User: Which surface of the target does this nanobody cover? The target is a DUF6922 domain-containing protein from Bacteroidota, possibly just one domain of it.

Target: MFWDQRYNEMDWVSGYRSIIARVIERGNADDWQEMLRFYGQSKIINALLHEIKYLPDFAIEDACNYFNLRKEDLLCYTRKQSRREHWI

Starting nanobody: QVQLQESGGGLVQAGGSLRLSCAASGSTFLISHMGWYRQAPGKEREQVAGIFVDGLTNYADSVKGRFTISRDNDTVYLQMNSLKPEDTAVYYCAARLFIPGGGGRSYDYWGQGTQVTVSS

A model of the two together, with the target as the first chain:
């Protein structure tokens, strides 16, 4: 499990946006539990709302389901809708 | 498999207080919502209180101001104050499991129930 990579603890602090996105997209339940333990709910929610620029549609649904969020409040979702409306 | 273990039920006089606890245990689970339901003899089971991971709570009108739900990870609590005989029921803990990658699918688990009896 990539949570056991203690040597990379500094990357976990500075690279949290990428790690959170990767866990939400590809993580199993153990990965989700470790993400929640390490970062805490508030930091993860803030990253989803304001910082994470891309998640695939299924991962958006999962994040919103677990954290009780509306997808229209997520940066990655509103960026997708804005780009589609611009092109069409 | 997830197990829900309730505790804290019992007999109390009207006006008294009880605190229910429910701990979820098992392997490899995430819980998105926890709550308390109750069922009095001859009545349908009703929601008492619920709490999401973000701390958002809801309450049945009949318990607002008297009951407080709280959550610490996978343990949920129900502080019951100013108890009335009408609160007499079996109280059930419930948890909604989140499935990563499930696209919104979840499973609901129920505890065995704990009896709360409020005497006049």
């Amino acid at each position: 499990m990539f949570w056991d990579q203690r040597y990379n603890e500094m990357d976990w602090v500075s690279g949290y946006r990428s790690i959170i996105a990767r866990v939400i997209e590809r993580g199993n339940a153990d990965d989700w539990q470790e993400m929640l333990r390490f970062y805490g709910q508030s930091k993860i929610i803030n990253a989803l709302l304001h910082e994470i620029k891309y998640l695939p549609d299924f991962a958006i649904e999962d994040a919103c389901n677990y954290f009780n969020l509306r997808k229209e409040d997520l940066l990655c979702y509103t960026r997708k809708q804005s780009r589609r409306e611009h092109w069409i | 498999q997830v197990q829900l273990q309730e505790s804290g039920g019992g007999l109390v006089q009207a006006g008294g207080s009880l605190r229910l606890s429910c701990a979820a245990s098992g392997s490899t689970f995430l819980i998105s919502h926890m709550g308390w339901y109750r069922q009095a003899p001859g009545k349908e089971r009703e929601q008492v209180a619920g709490i999401f991971v973000d701390g958002l709570t809801n309450y049945a009108d009949s318990v607002k101001g008297r009951f407080t739900i709280s959550r610490d990870n996978d343990t949920v609590y129900l502080q019951m104050n100013s108890l009335k005989p009408e609160d007499t029921a079996v109280y059930y803990c419930a948890a909604r499991l989140f499935i990563p990658g499930g696209g919104g699918r979840s499973y609901d688990y129920w505890g065995q129930g704990t009896q709360v009896t409020v005497s006049s």

Reply: It covers a mostly helical surface including Ala29, Trp32, Gln33, Gln41, Asp62 and Tyr66, with the loop residues Asn28 and Asn68. Numbering is sequential along each chain, not an antibody scheme. Every structure and binding effect here is computed, not measured.

User: In the nanobody's CDR1, Leu30 packs against target Ala29, Trp32, Gln33 and Tyr66. What does Leu30 to Trp do?

Reply: It is expected to reduce affinity relative to the parent, the best design so far. No reliable binding pose emerges, perhaps because the indole is too bulky for the space leucine fills.

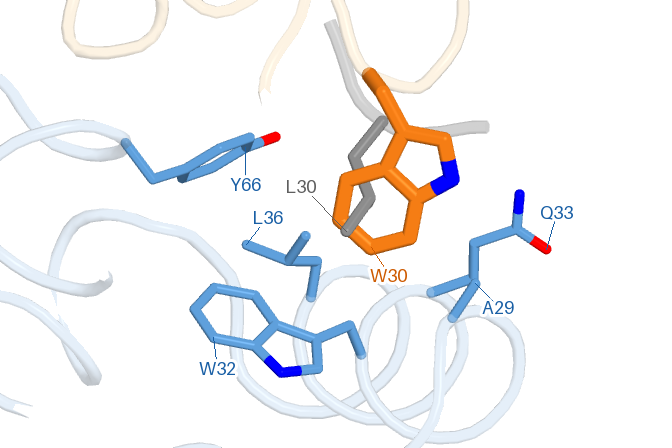
Leu30 to Trp, with the old side chain gray, the new one orange, and target residues including Trp32 and Tyr66 blue. Each close-up shows one of several predicted models, with close polar atoms joined by dashes; some don't hold up in repeat predictions, and the text doesn't count them.

User: And Leu30 to Asp, among the same neighbors?

Reply: A large drop in affinity is expected, and the nanobody cannot be placed with confidence. A carboxylate would probably pay heavily for shedding water against this largely nonpolar patch.

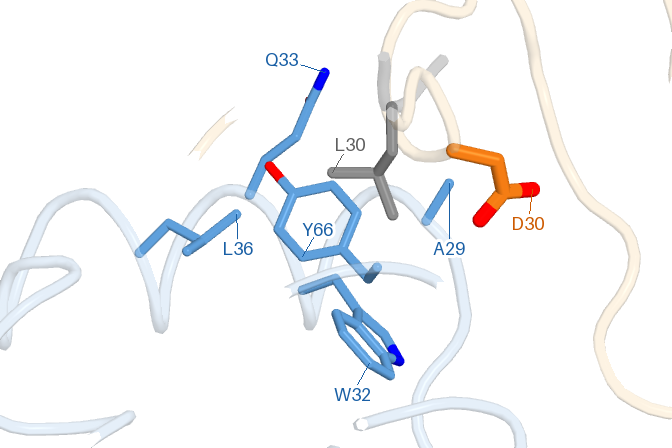
Leu30 to Asp, overlaid on the parent's pose, near target Ala29, Trp32 and Tyr66.

User: Pro100 in CDR3 rests on target Asn28, Ala29 and Trp32. What about Pro100 to Leu?

Reply: This mutation is expected to reduce affinity sharply, leaving the pose uncertain. Proline's compact ring may both fit against Trp32 and hold the loop in shape.

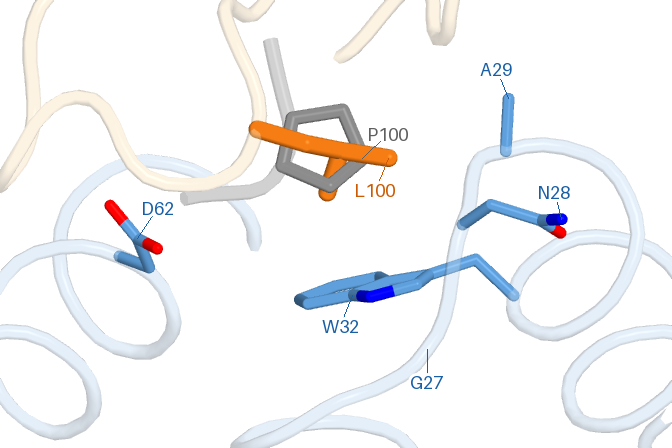
Pro100 to Leu beside target Asn28, Ala29 and Trp32.

User: Suppose Leu30 to Lys comes with Asp54 to Glu in CDR2, where Asp54 only grazes target Gln41, Phe67 and Asn68.

Reply: Together they are expected to reduce affinity greatly, with no dependable pose. A charge at position 30 is a plausible cause, but the two effects cannot be separated.

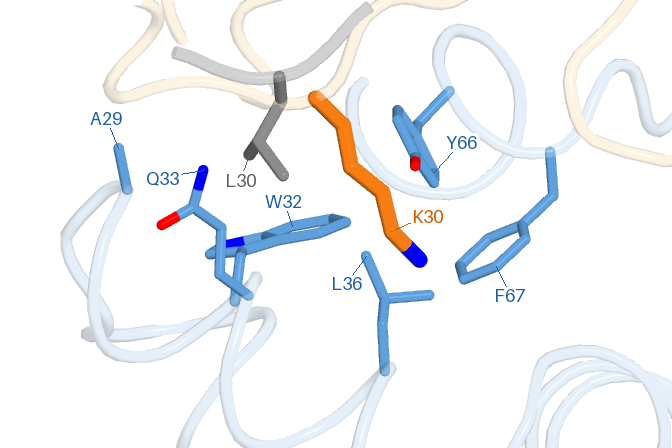
Leu30 to Lys, overlaid on the parent's pose, near target Trp32, Gln33 and Tyr66.

User: How does Leu30 to Tyr fare against the target's Trp32 and Tyr66?

Reply: Predicted affinity falls steeply, and the binding geometry is unresolved. With both aromatic and charged replacements faring worse, the site seems to favor a medium-sized aliphatic side chain.

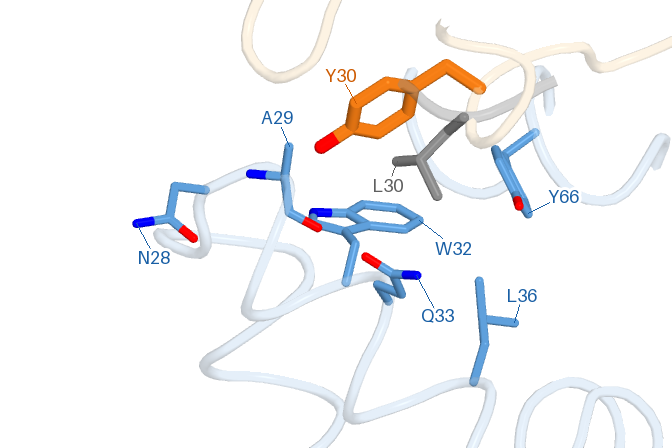
Leu30 to Tyr among target Ala29, Trp32, Gln33 and Tyr66.

User: Phe52 in CDR2 packs against target Asn68. What if Phe52 to Tyr joins Pro100 to Tyr, at the Trp32 contact?

Reply: The pair is expected to reduce affinity substantially, without a trustworthy pose. Losing proline could account for it, as with leucine, though Tyr52 may contribute.

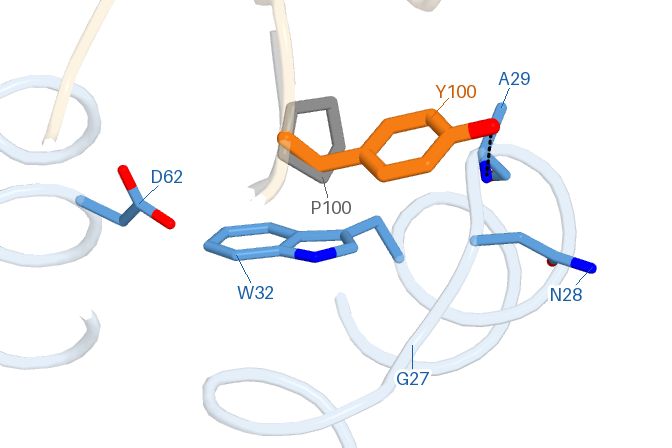
Pro100 to Tyr near target Asn28, Ala29 and Trp32.

User: Ser32 in CDR1 lies against target Tyr66. What comes of Ser32 to Val?

Reply: Much weaker binding is predicted, and no pose is well supported. There may be room beside that ring only for a very small side chain.

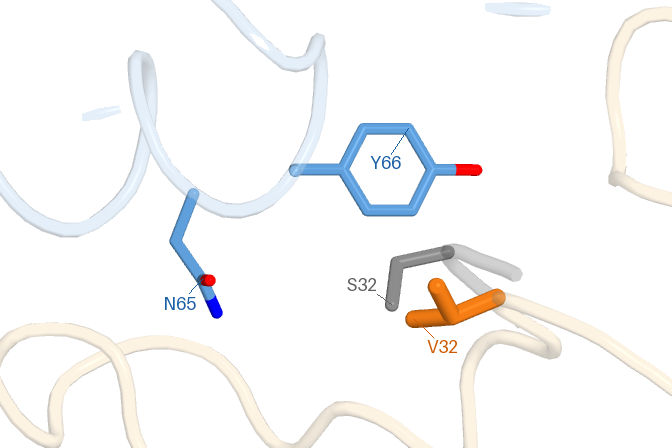
Ser32 to Val next to target Asn65 and Tyr66.

User: What about Asp54 to Asn, where the aspartate hardly reaches target Gln41, Phe67 and Asn68?

Reply: That is expected to enhance affinity greatly, and this variant becomes the parent. Asn54 packs against Phe67 and Asn68 and hydrogen-bonds to the Asn68 backbone, although the binder's Val53 loses its packing on target Gln41. The amide keeps aspartate's size while removing the charge and adding a hydrogen-bond donor, which probably lets it settle closer.

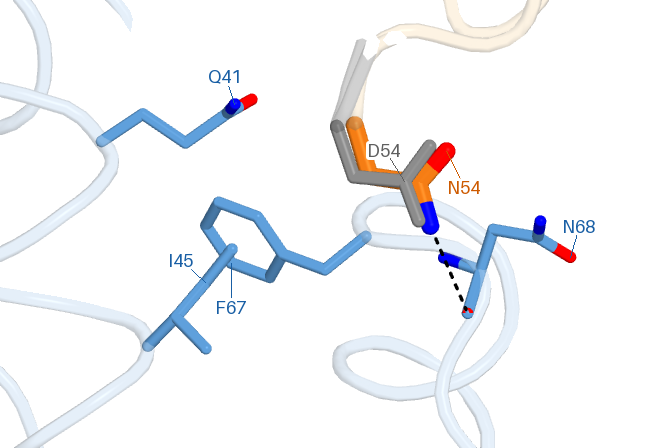
Asp54 to Asn near target Gln41, Phe67 and Asn68.

User: Ser106 in CDR3 has no consistent contact with the target. Does Ser106 to Thr matter?

Reply: Affinity is expected to stay about the same, so the serine remains. Threonine makes no lasting contact either, and its extra methyl presumably has nothing to engage.

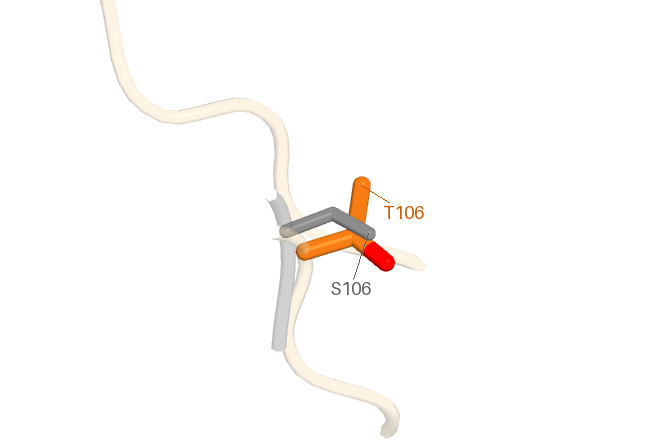
Ser106 to Thr, with no target residue near enough to draw.

User: Val53 in CDR2 touches target Tyr66 and Phe67, and its backbone hydrogen-bonds to Gln41. What about Val53 to Pro with Phe52 to Tyr, at the Asn68 contact?

Reply: This combination is expected to reduce affinity considerably. Tyr52 still meets Asn68, and Pro53 keeps the Gln41 bond and Tyr66 contact but loses Phe67. The binder's Asn54 gains a bond to the Phe67 backbone, while its Thr28 leaves target Gln33. Proline may distort the loop, but neither mutation is isolated.

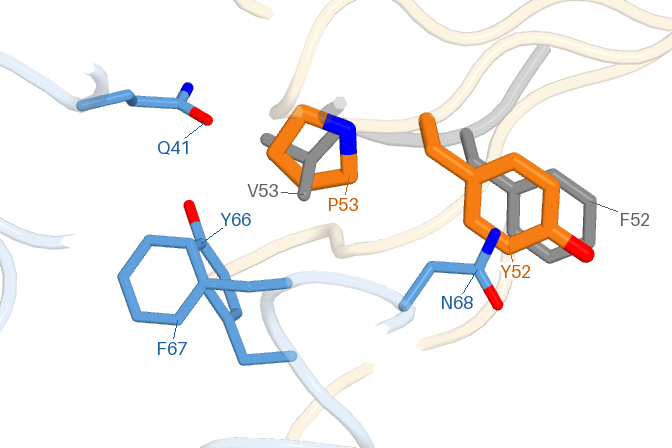
Val53 to Pro and Phe52 to Tyr beside target Gln41, Tyr66, Phe67 and Asn68.

User: Phe98 in CDR3 packs against target Trp32, Asp62, Asn65 and Tyr66. What if Phe98 to Tyr accompanies Asn54 to Ser, at the Asn68 backbone bond?

Reply: The predicted loss of affinity is large, and the pose becomes unreliable. Serine may be too short to keep that bond, or tyrosine's hydroxyl may be hard to accommodate.

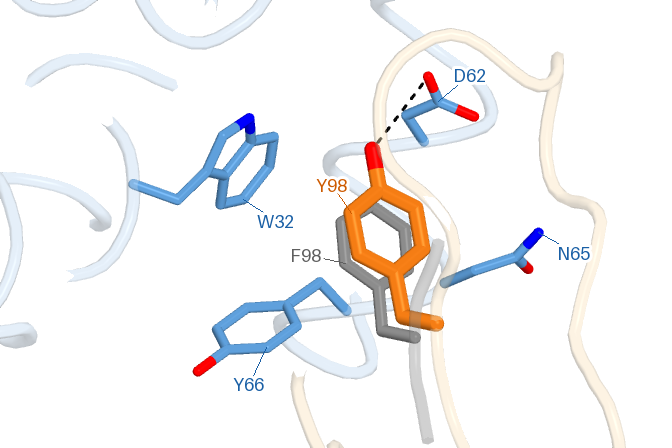
Phe98 to Tyr among target Trp32, Asp62, Asn65 and Tyr66.

User: Gly101 in CDR3 hydrogen-bonds through its backbone to target Asp62. What does Gly101 to Lys do?

Reply: Little change in affinity is expected, and the parent is kept. Lys101 retains that bond, packs against target Glu25 and Arg26, and bonds to the Arg26 backbone. The binder's Gly102 and Gly104 also gain backbone bonds to Asp62. The cost of immobilizing a flexible lysine may offset these additions.

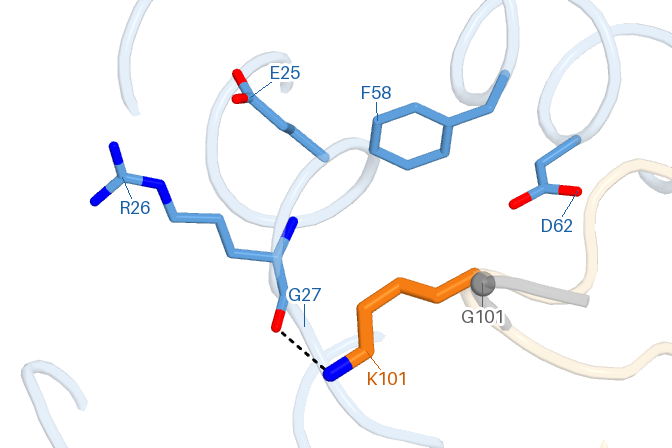
Gly101 to Lys near target Glu25, Arg26 and Asp62.

User: And Val53 to Thr, where valine meets target Tyr66 and Phe67?

Reply: It is expected to reduce affinity. Thr53 keeps its backbone bond to target Gln41, packs against Gln41 and Tyr66, and bonds to the Tyr66 backbone, while the binder's Gly104 gains a bond to Asp62. However, the Phe67 contact disappears, as with proline, suggesting that this nonpolar packing matters more than extra hydrogen bonds.

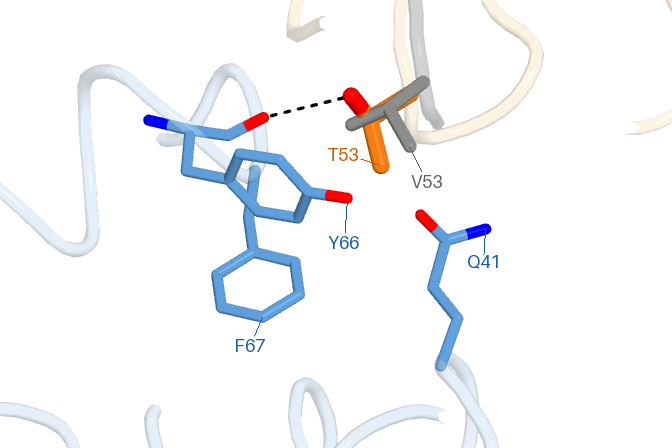
Val53 to Thr beside target Gln41, Tyr66 and Phe67.

User: Leu56 in CDR2 just brushes target Asn68. How about Leu56 to Val?

Reply: The mutation is expected to enhance affinity and is carried into the new parent. Val56 is just as marginal a neighbor of Asn68, so the contacts do not explain the gain.

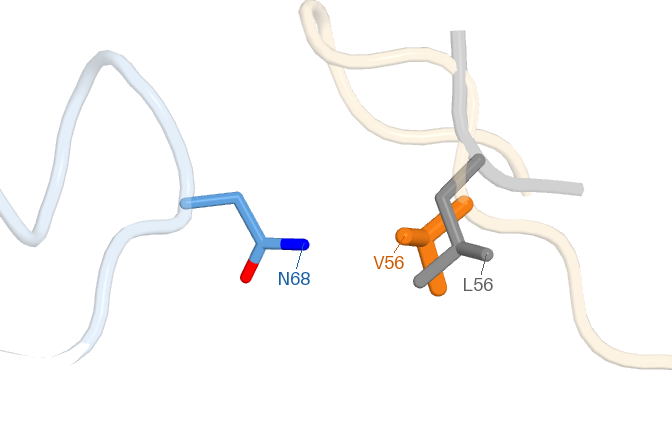
Leu56 to Val near target Asn68.

User: Phe29 in CDR1 makes a backbone hydrogen bond to target Gln33. What about Phe29 to Ile plus Gly101 to Lys, at the Asp62 bond?

Reply: Enhanced affinity is expected, and both mutations enter the parent. Both backbone bonds persist, and Lys101 packs against target Arg26 and bonds to its backbone. Lysine alone made little difference in the earlier parent, so Ile29 or the combination may be responsible, but isoleucine is not examined alone.

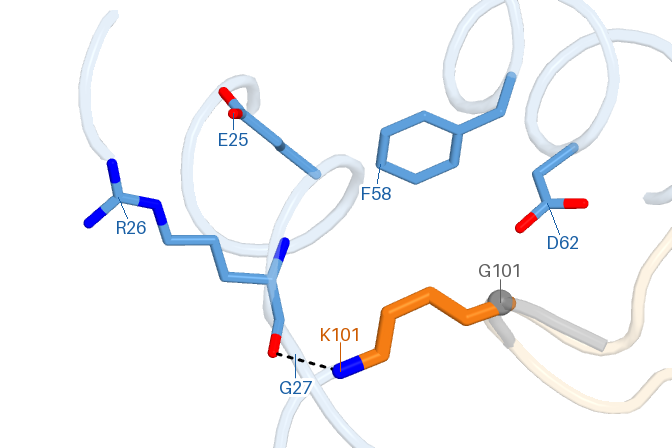
Gly101 to Lys beside target Glu25, Arg26 and Asp62.

User: Asn54 now packs against target Asn68 and hydrogen-bonds to both its side chain and backbone. What happens with Asn54 to Gln?

Reply: Lengthening it is expected to reduce affinity. Gln54 only skims target Gln41, Ile45, Phe67 and Asn68, and both bonds vanish. The extra methylene probably carries the amide out of position.

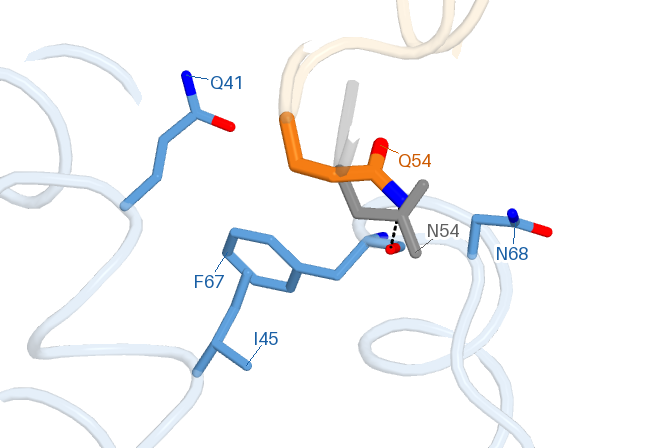
Asn54 to Gln near target Gln41, Ile45, Phe67 and Asn68.

User: What about Ser32 to Asn, at the target's Tyr66, with Val56 to Pro, at the fringe of Asn68?

Reply: Affinity is expected to fall markedly. Asn32 keeps the Tyr66 contact and bonds to the target's Asn65 backbone, while Pro56 stays peripheral. The binder's Ile29 gains packing on Gln33 and its Asn54 bonds to the Phe67 backbone, but its Thr28 loses target Ala29 and Asp30, including a hydrogen bond. A larger residue 32 may displace CDR1, though the proline could also be responsible.

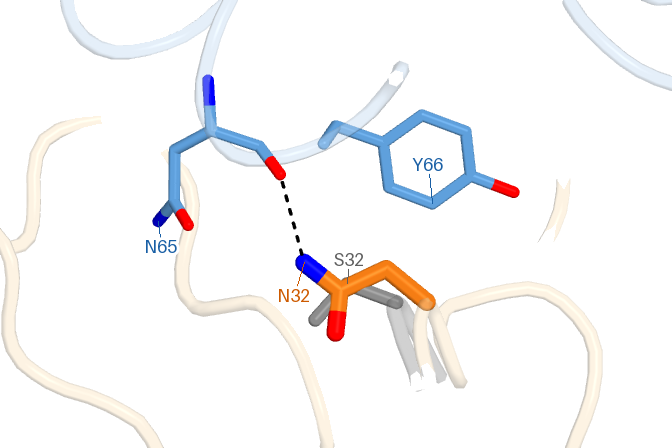
Ser32 to Asn beside target Asn65 and Tyr66.

User: Which design comes out best overall?

Reply: The one carrying Phe29 to Ile, Asp54 to Asn, Leu56 to Val and Gly101 to Lys. It has a confidently modelled interface and is expected to bind much more strongly than the starting nanobody.

Final nanobody: QVQLQESGGGLVQAGGSLRLSCAASGSTILISHMGWYRQAPGKEREQVAGIFVNGVTNYADSVKGRFTISRDNDTVYLQMNSLKPEDTAVYYCAARLFIPKGGGRSYDYWGQGTQVTVSS

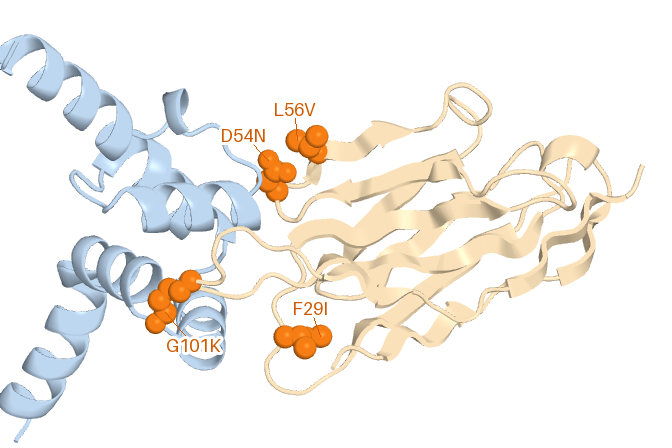
The final complex, with the target pale blue, the binder pale orange and the side chains that differ from the start as orange spheres.

User: So what does this target want from a binder?

Reply: The predictions favor close, largely nonpolar packing around target Ala29, Trp32 and Tyr66, supplied by a medium aliphatic Leu30, a small Ser32, an aromatic Phe98 and a compact Pro100. Beside that patch, they favor nonpolar Val53 against target Tyr66 and Phe67, with Phe52 and a short, neutral amide at position 54 meeting Asn68. Valine is preferred to leucine at position 56, for unclear reasons.

Hydrogen bonds surround the core: the binder's Thr28 reaches target Asp30, and the backbones of binder residues 29, 53 and 101 engage Gln33, Gln41 and Asp62, respectively. Position 101 accommodates glycine or lysine.

The predictions disfavor charge or aromatic bulk at binder position 30, enlarging Ser32, replacing Pro100, giving up the Phe67 contact at position 53, and an acidic or longer side chain at position 54. Extra hydrogen bonds alone do not reliably raise predicted affinity.